The target is a DUF6950 domain-containing protein from Hyphomicrobiales.

Target sequence: MNLKAFIEAPRHHAWGGVDGDDCMTLLATWVAEITGVDPAASLRGTYRDREGADAIIAEAGGMVPLVERLVLPSLCRRVQLPADGDIAVVAGPDGHEAGAIRFGPLWAMMSLRGVMAKRWDAKAIWRPIHA

Starting nanobody, numbered sequentially along the chain: QVQLQESGGGLVQAGGSLRLSCAASGRTLDGVAVGWYRQAPGKEREFVATILEDVFIKYADSVKGRFTISRDNAKNTVYLQMNSLKPEDTAVYYCAAAINGIISQARREEEYDYWGQGTQVTVSS

Here is the predicted structure of the unmutated complex.
Amino acid sequence: MNLKAFIEAPRHHAWGGVDGDDCMTLLATWVAEITGVDPAASLRGTYRDREGADAIIAEAGGMVPLVERLVLPSLCRRVQLPADGDIAVVAGPDGHEAGAIRFGPLWAMMSLRGVMAKRWDAKAIWRPIHA
Amino acid sequence: QVQLQESGGGLVQAGGSLRLSCAASGRTLDGVAVGWYRQAPGKEREFVATILEDVFIKYADSVKGRFTISRDNAKNTVYLQMNSLKPEDTAVYYCAAAINGIISQARREEEYDYWGQGTQVTVSS
């Protein structure tokens, strides 16, 4: 599935990323589309609410260390500048962090209302390694 | 706060064209989804089109191929070019803005935070 089709597909929010995605798992679903390996497979279904997601993030020391643990070195490489289809941890003006996918000048992310796109700043960017 | 003002409505014969404008003030449209809705007499308001950053554009099936949504960032304005107009296109046309840059659910009017006052389009036989 190409990037445009992936971003525009009907998607809905689900804590735990089993029958939907949340702010952590959307980027993993995209990495799985590119690589054939789901970096979040061990996490899906292990939590069912915001508190469970927050606990997983805290145990890892934050969202950036969590994503690195899941995707490096075999599925992605760290990059400095974004390109279409890159994944990132981004932060909004209130400090809220989300996993995101680069789509044009925007970062696409899963919210409670579905996929949204923002010009938020990236804290870290990774590029999926094509098979 | 975003204020939206529509213009460009009027009376036109079937087969004709109109261009609606939605001028935004208060904030730039960077990262803001702007949509057009319409409401015919006795009917519910329906989705027409939406645009986000020239990278995401969506149309209702009933207007595909006839209507084109576009934006001009320098003028902070979104346009709806309506060609091959039919009497069924007669409605009050509203522009609406979603400051969260929605992609999913962009057809749902509940996702739009700010609304214009509407402009009448009348297509005669």
């Amino acid at each position: 599935m190409n990037l445009k089709a992936f971003i525009e597909a009907p998607r809905h929010h689900a804590w735990g990323g089993v029958d939907g995605d949340d702010c952590m798992t959307l980027l993993a679903t995209w990495v799985a589309e590119i690589t054939g390996v789901d970096p979040a497979a061990s996490l899906r279904g292990t939590y069912r609410d915001r508190e469970g997601a927050d606990a997983i993030i805290a145990e890892a020391g934050g969202m950036v260390p969590l994503v690195e643990r899941l995707v490096l070195p075999s599925l992605c490489r760290r990059v400095q500048l974004p390109a279409d289809g890159d994944i990132a941890v981004v932060a909004g003006p209130d400090g809220h962090e989300a996993g995101a996918i680069r789509f044009g000048p925007l970062w696409a992310m899963m919210s409670l209302r579905g996929v949204m796109a923002k010009r938020w700043d990236a804290k870290a960017i990774w590029r999926p390694i094509h098979a | 706060q975003v204020q939206l003002q529509e213009s460009g409505g009027g009376l036109v014969q079937a087969g004709g064209s109109l261009r609606l404008s939605c001028a935004a003030s208060g904030r730039t449209l960077d990262g803001v989804a702007v949509g057009w809705y319409r409401q015919a007499p006795g009917k519910e308001r329906e989705f027409v089109a939406t645009i986000l950053e020239d990278v995401f554009i969506k149309y209702a099936d009933s207007v595909k191929g006839r209507f084109t949504i576009s934006r001009d960032n320098a003028k902070n304005t979104v346009y709806l070019q309506m060609n091959s107009l039919k009497p069924e296109d007669t409605a009050v046309y509203y522009c609406a803005a979603a400051i969260n840059g929605i992609i999913s659910q962009a057809r749902r009017e509940e996702e739009y935070d700010y609304w214009g006052q509407g402009t009448q389009v009348t297509v005669s036989s």

All structures and binding outcomes described here are computational predictions, not measurements.

## Trial 1: position 55

Q: With the starting nanobody as the template, what does V to Y at position 55, in CDR2, do?

A: Predicted affinity is about the same, so the template stays. V55 rests against target F103. Tyrosine also reaches target G104 and P105 and hydrogen-bonds to the G104 backbone, but contacts shift in CDR3, with no net benefit.

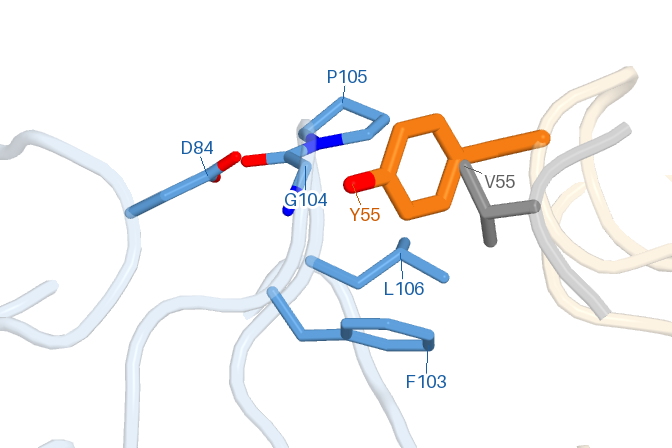
V to Y at position 55, with the old side chain gray, the new one orange, and target residues including F103, G104 and P105 blue. Throughout, dashed lines are the polar contacts of just the one model drawn; the text counts only contacts that most of the models share.

## Trial 2: position 111

Q: What follows from E to Q at position 111, in CDR3?

A: The design ranks about level and is not kept. A salt bridge to target R113 gives way to hydrogen bonds with the same arginine, suggesting that a neutral polar partner serves about as well as a charged one.

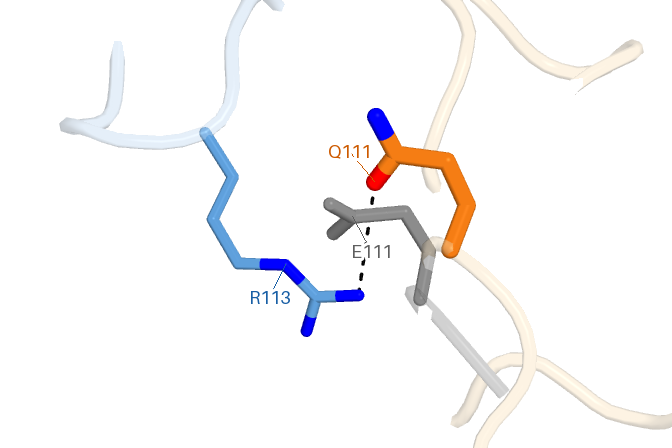
E to Q at position 111, beside target R113.

## Trial 3: positions 56 and 111

Q: What if F to Y at position 56, in CDR2, accompanies E to Q at position 111?

A: Predicted binding hardly changes, and neither substitution is adopted. Y56 keeps the ring's contact with target E8 and adds target F103, while Q111 again hydrogen-bonds to target R113. Lost CDR3 packing on target G114 and V115 may offset the gains.

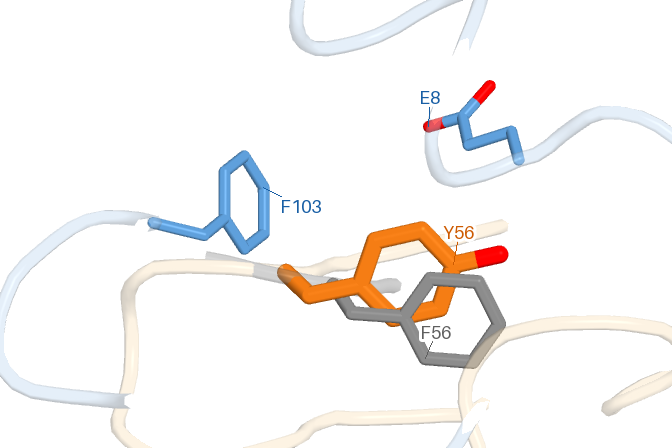
F to Y at position 56, with target E8 and F103.

## Trial 4: position 105

Q: How does Q to E at position 105, in CDR3, fare?

A: It ranks about the same and is left out. Either side chain only grazes target R113, so the new negative charge probably lies too far away to pair usefully.

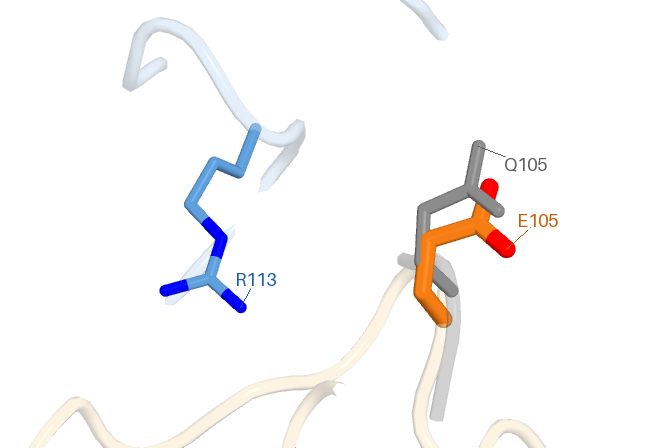
Q to E at position 105, with target R113.

## Trial 5: position 53

Q: What is the effect of E to Y at position 53, in CDR2?

A: Predicted affinity rises sharply, and this design becomes the template. E53 touches target L106 and forms a salt bridge with target R119. Y53 lies against target P105, L106 and R119 and hydrogen-bonds to the arginine. In this template, a broad ring with a polar tip may suit that mixed nonpolar and charged patch better than a carboxylate. CDR3 also shifts, gaining hydrogen bonds to target R113 and K118 while losing one to A117, so the benefit may not be wholly local.

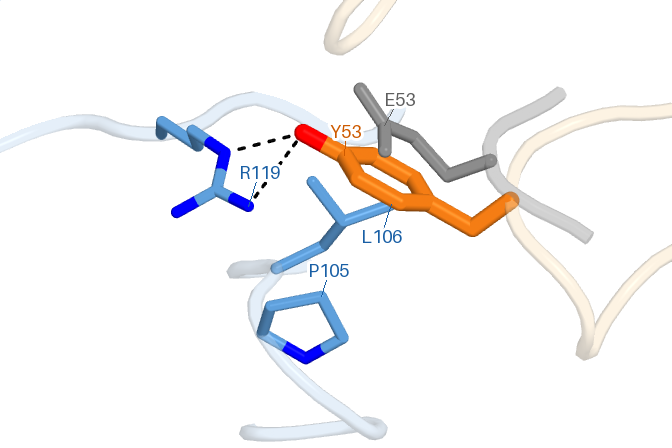
E to Y at position 53, with target P105, L106 and R119.

## Trial 6: positions 53 and 56

Q: What happens with Y to E at position 53 plus F to L at position 56?

A: The pair ranks far worse and is discarded. E53 restores the salt bridge to target R119 but gives up packing on it and on P105. The smaller L56 keeps target E8 but loses I7 and F103. Undoing the previous substitution could account for the drop, leaving leucine's share unclear.

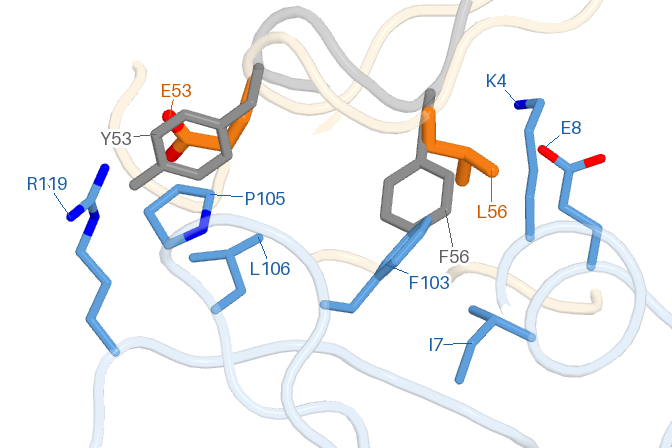
Y to E at position 53 and F to L at position 56, with target residues including E8, F103, L106 and R119.

## Trial 7: positions 31 and 56

Q: How does G to D at position 31, in CDR1, combine with F to L at position 56?

A: The design is predicted to bind more tightly, and both substitutions enter the template. G31 has no lasting contact, whereas D31 lies against target K118 and R119 and hydrogen-bonds to the R119 backbone. L56 again keeps only target E8. An acid beside basic residues is a plausible source of the gain, though neither substitution is tested alone.

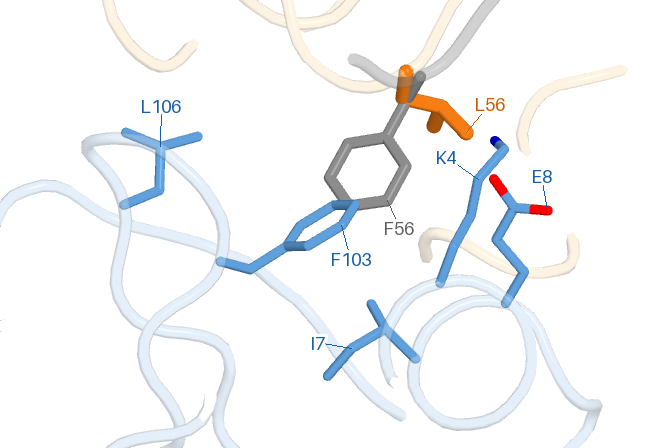
F to L at position 56, with target residues including I7, E8 and F103.

## Trial 8: positions 56 and 99

Q: What comes of L to K at position 56 with I to D at position 99, in CDR3?

A: Predicted binding is much weaker, so the template stands. Beforehand, L56 touches target E8 and the I99 backbone hydrogen-bonds to target K118. The variant cannot be placed reliably on the target. Swapping nonpolar side chains for charges may disturb packing or loop shape, but neither substitution can be singled out.

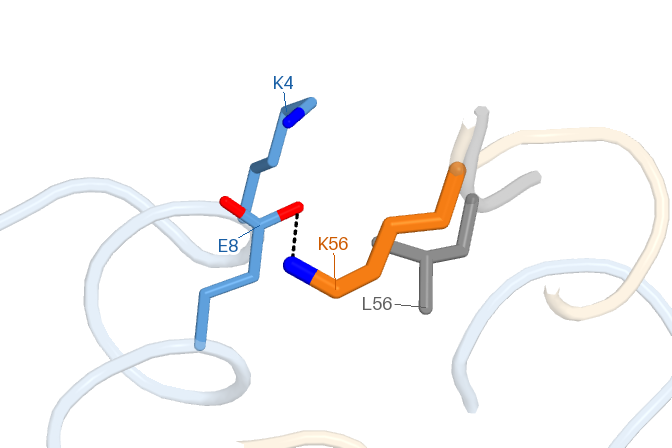
L to K at position 56, with target K4 and E8.

## Trial 9: position 27

Q: What does R to D at position 27, in CDR1, do?

A: Predicted affinity falls steeply, and R27 stays. The arginine sits near the like-charged target K118, while aspartate makes no consistent target contact. Removing a repulsion would be expected to help, so the contacts do not explain this result.

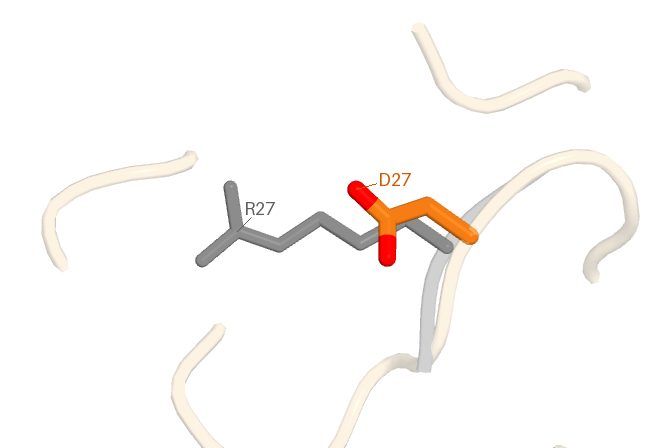
R to D at position 27, with the old binder overlaid on the new pose and no target residue near enough to draw.

## Trial 10: positions 100 and 102

Q: How do N to Q at position 100 and I to F at position 102, both in CDR3, fare together?

A: They rank far worse and are dropped. In the template, N100 touches target M116 and hydrogen-bonds to R113 and K118, while binder I102 rests on target R113 and G114. The variant has no dependable binding geometry. Both replacements are larger and may crowd this stretch, though their effects cannot be separated.

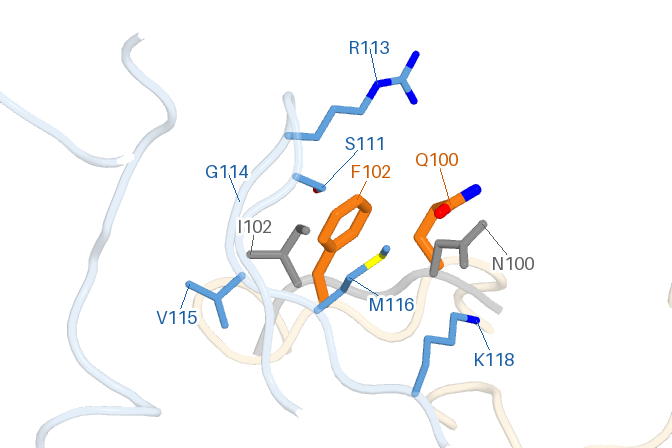
N to Q at position 100 and I to F at position 102, with target residues including R113, G114, M116 and K118.

## Trial 11: positions 30 and 52

Q: What about D to K at position 30, in CDR1, with L to T at position 52, in CDR2?

A: This design is predicted to bind far more weakly and is not kept. Binder D30 forms a salt bridge with target R119, and binder L52 meets target L106. The variant's placement is uncertain. Lysine may repel the arginine, threonine may cover the leucine poorly, or both.

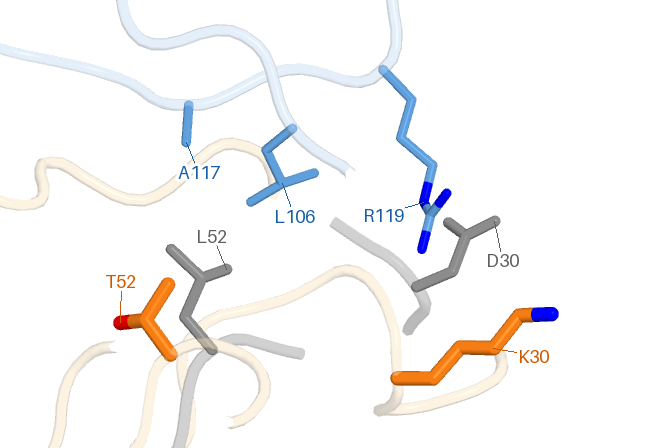
D to K at position 30 and L to T at position 52, with target L106, A117 and R119.

## Trial 12: position 31

Q: What follows from D to Y at position 31?

A: Predicted binding is far weaker, so D31 remains. Tyrosine only brushes target R119, losing aspartate's hydrogen bond to that backbone and its contact with target K118. Binder Y53 and I99 also lose hydrogen bonds to these residues. A small acid seems to fit this basic patch better than a bulky ring.

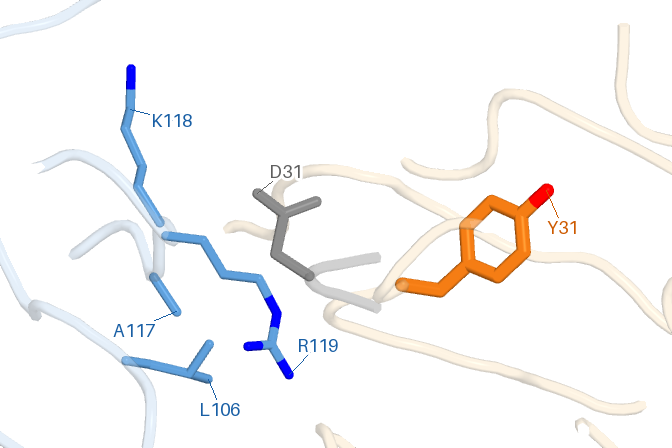
D to Y at position 31, with target L106, A117, K118 and R119.

## Trial 13: position 101

Q: How does G to L at position 101, in CDR3, fare?

A: It ranks better and joins the template. Both residues make only glancing contact with target V115 and M116, so direct contacts do not explain the gain. Replacing a flexible glycine may steady the loop.

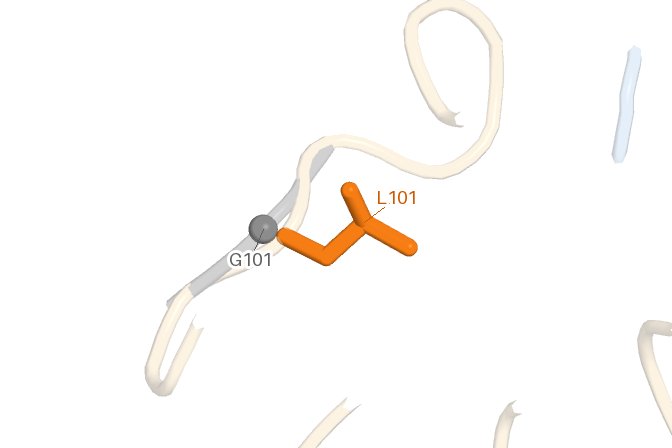
G to L at position 101, with no target residue near enough to draw.

## Trial 14: position 102

Q: What is the effect of I to P at position 102?

A: Predicted affinity falls, and I102 stays. Proline keeps the contact with target R113 but loses G114. Its ring also restricts the backbone, which may suit this part of the loop poorly.

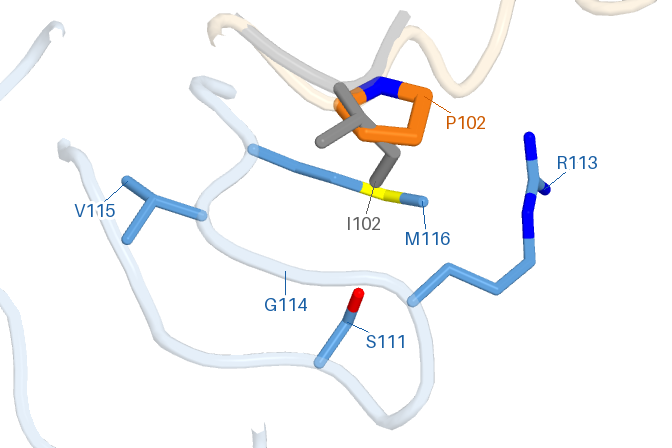
I to P at position 102, with target residues including R113 and G114.

## Trial 15: positions 53 and 102

Q: What happens with Y to E at position 53 plus I to V at position 102?

A: The pair ranks about level, leaving the template unchanged. V102 preserves the contacts with target R113 and G114. E53 forms its salt bridge to target R119 and now also touches both P105 and L106, as tyrosine does. That may be why glutamate is tolerated in this setting.

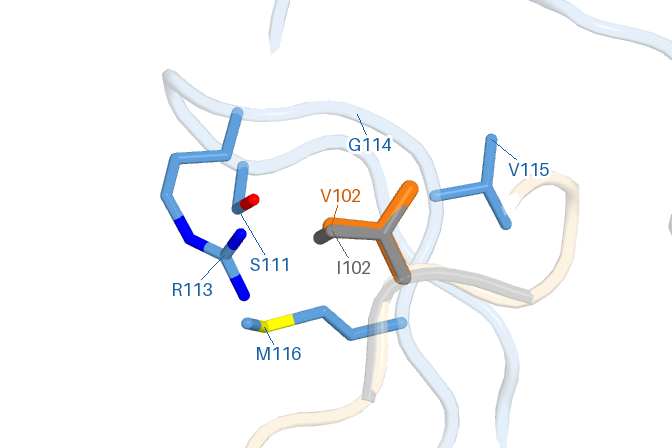
I to V at position 102, with target residues including R113 and G114.

## Trial 16: position 104

Q: What does S to M at position 104, in CDR3, do?

A: The design is predicted to bind more weakly, so S104 is retained. Both side chains touch target P10. Methionine adds bulk without finding a new partner, but the contacts give no clear cause for the loss.

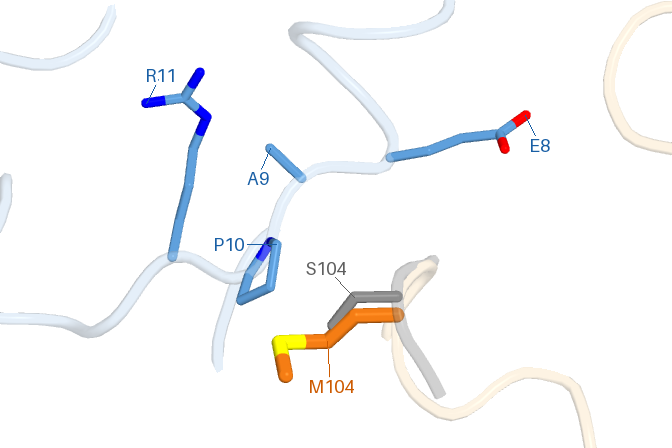
S to M at position 104, with target E8, A9, P10 and R11.

## Trial 17: position 102

Q: How does I to V at position 102 fare alone?

A: Predicted affinity holds about steady, and the template keeps isoleucine. Valine, similarly branched but smaller, still covers target R113 and G114. This suggests that it is not masking a large cost of E53 in trial 15.

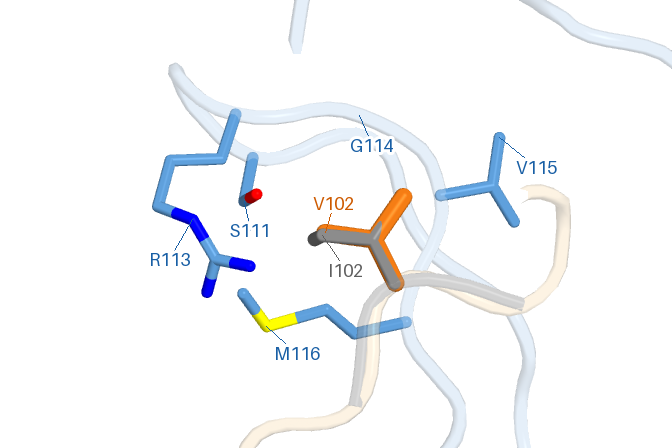
I to V at position 102, with target S111 and R113 through M116.

## Trial 18: position 103

Q: What comes of I to L at position 103, in CDR3?

A: It ranks about the same and is not adopted. Packing moves from target I7, E8 and M116 to V115, M116 and A117. The main-chain hydrogen bond with target V115 survives, which may help explain why either isomer serves.

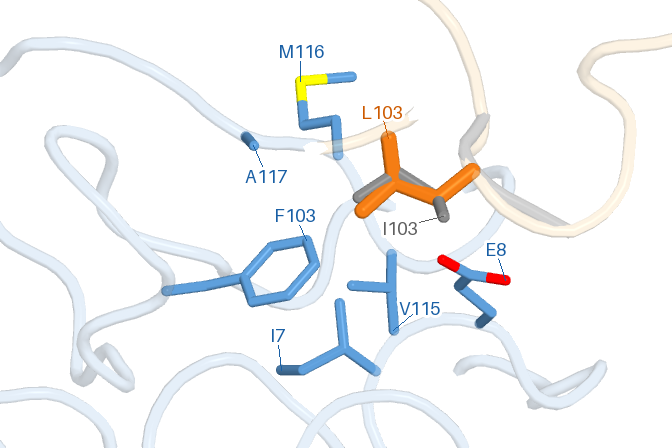
I to L at position 103, with target residues including I7, E8, V115, M116 and A117.

## What the predictions favor

The best design comes from trial 13 and ranks far better than the start, with a confidently predicted interface. It carries G to D at position 31, E to Y at position 53, F to L at position 56 and G to L at position 101.

Final sequence: QVQLQESGGGLVQAGGSLRLSCAASGRTLDDVAVGWYRQAPGKEREFVATILYDVLIKYADSVKGRFTISRDNAKNTVYLQMNSLKPEDTAVYYCAAAINLIISQARREEEYDYWGQGTQVTVSS

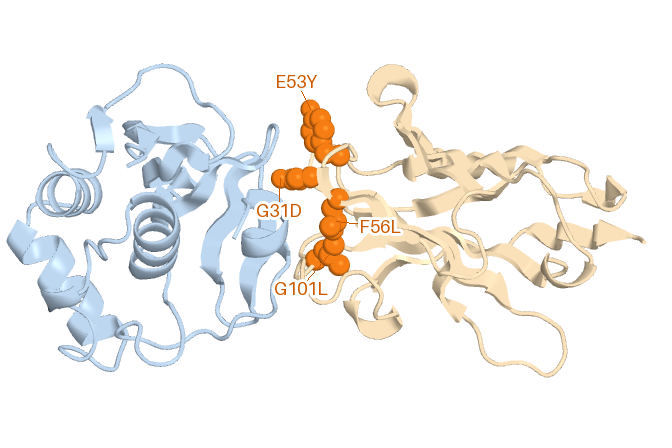
The final complex, with the target pale blue, the binder pale orange and side chains that differ from the start as orange spheres.

The predictions favor a CDR3 that follows target residues 113 to 118, with binder N100 supplying hydrogen bonds, isoleucine or valine at 102, and isoleucine or leucine at 103 pairing with the target backbone. Leucine is preferred to glycine at 101, and serine to methionine at 104. Position 111 accepts glutamate or glutamine.

In CDR1, the favored designs set small acids at 30 and 31 against the basic patch of target K118 and R119. In CDR2, binder L52, Y53 and V55 cover the nonpolar target residues F103, P105 and L106. Tyrosine's advantage at 53 is large in the starting design but appears to fade in the final one.

The predictions argue against aspartate at binder position 27, tyrosine at 31 and proline at 102. They also disfavor K56 with D99, Q100 with F102, and K30 with T52, each tested only as a pair. An opposite charge nearby on the target does not by itself make a charged substitution favorable.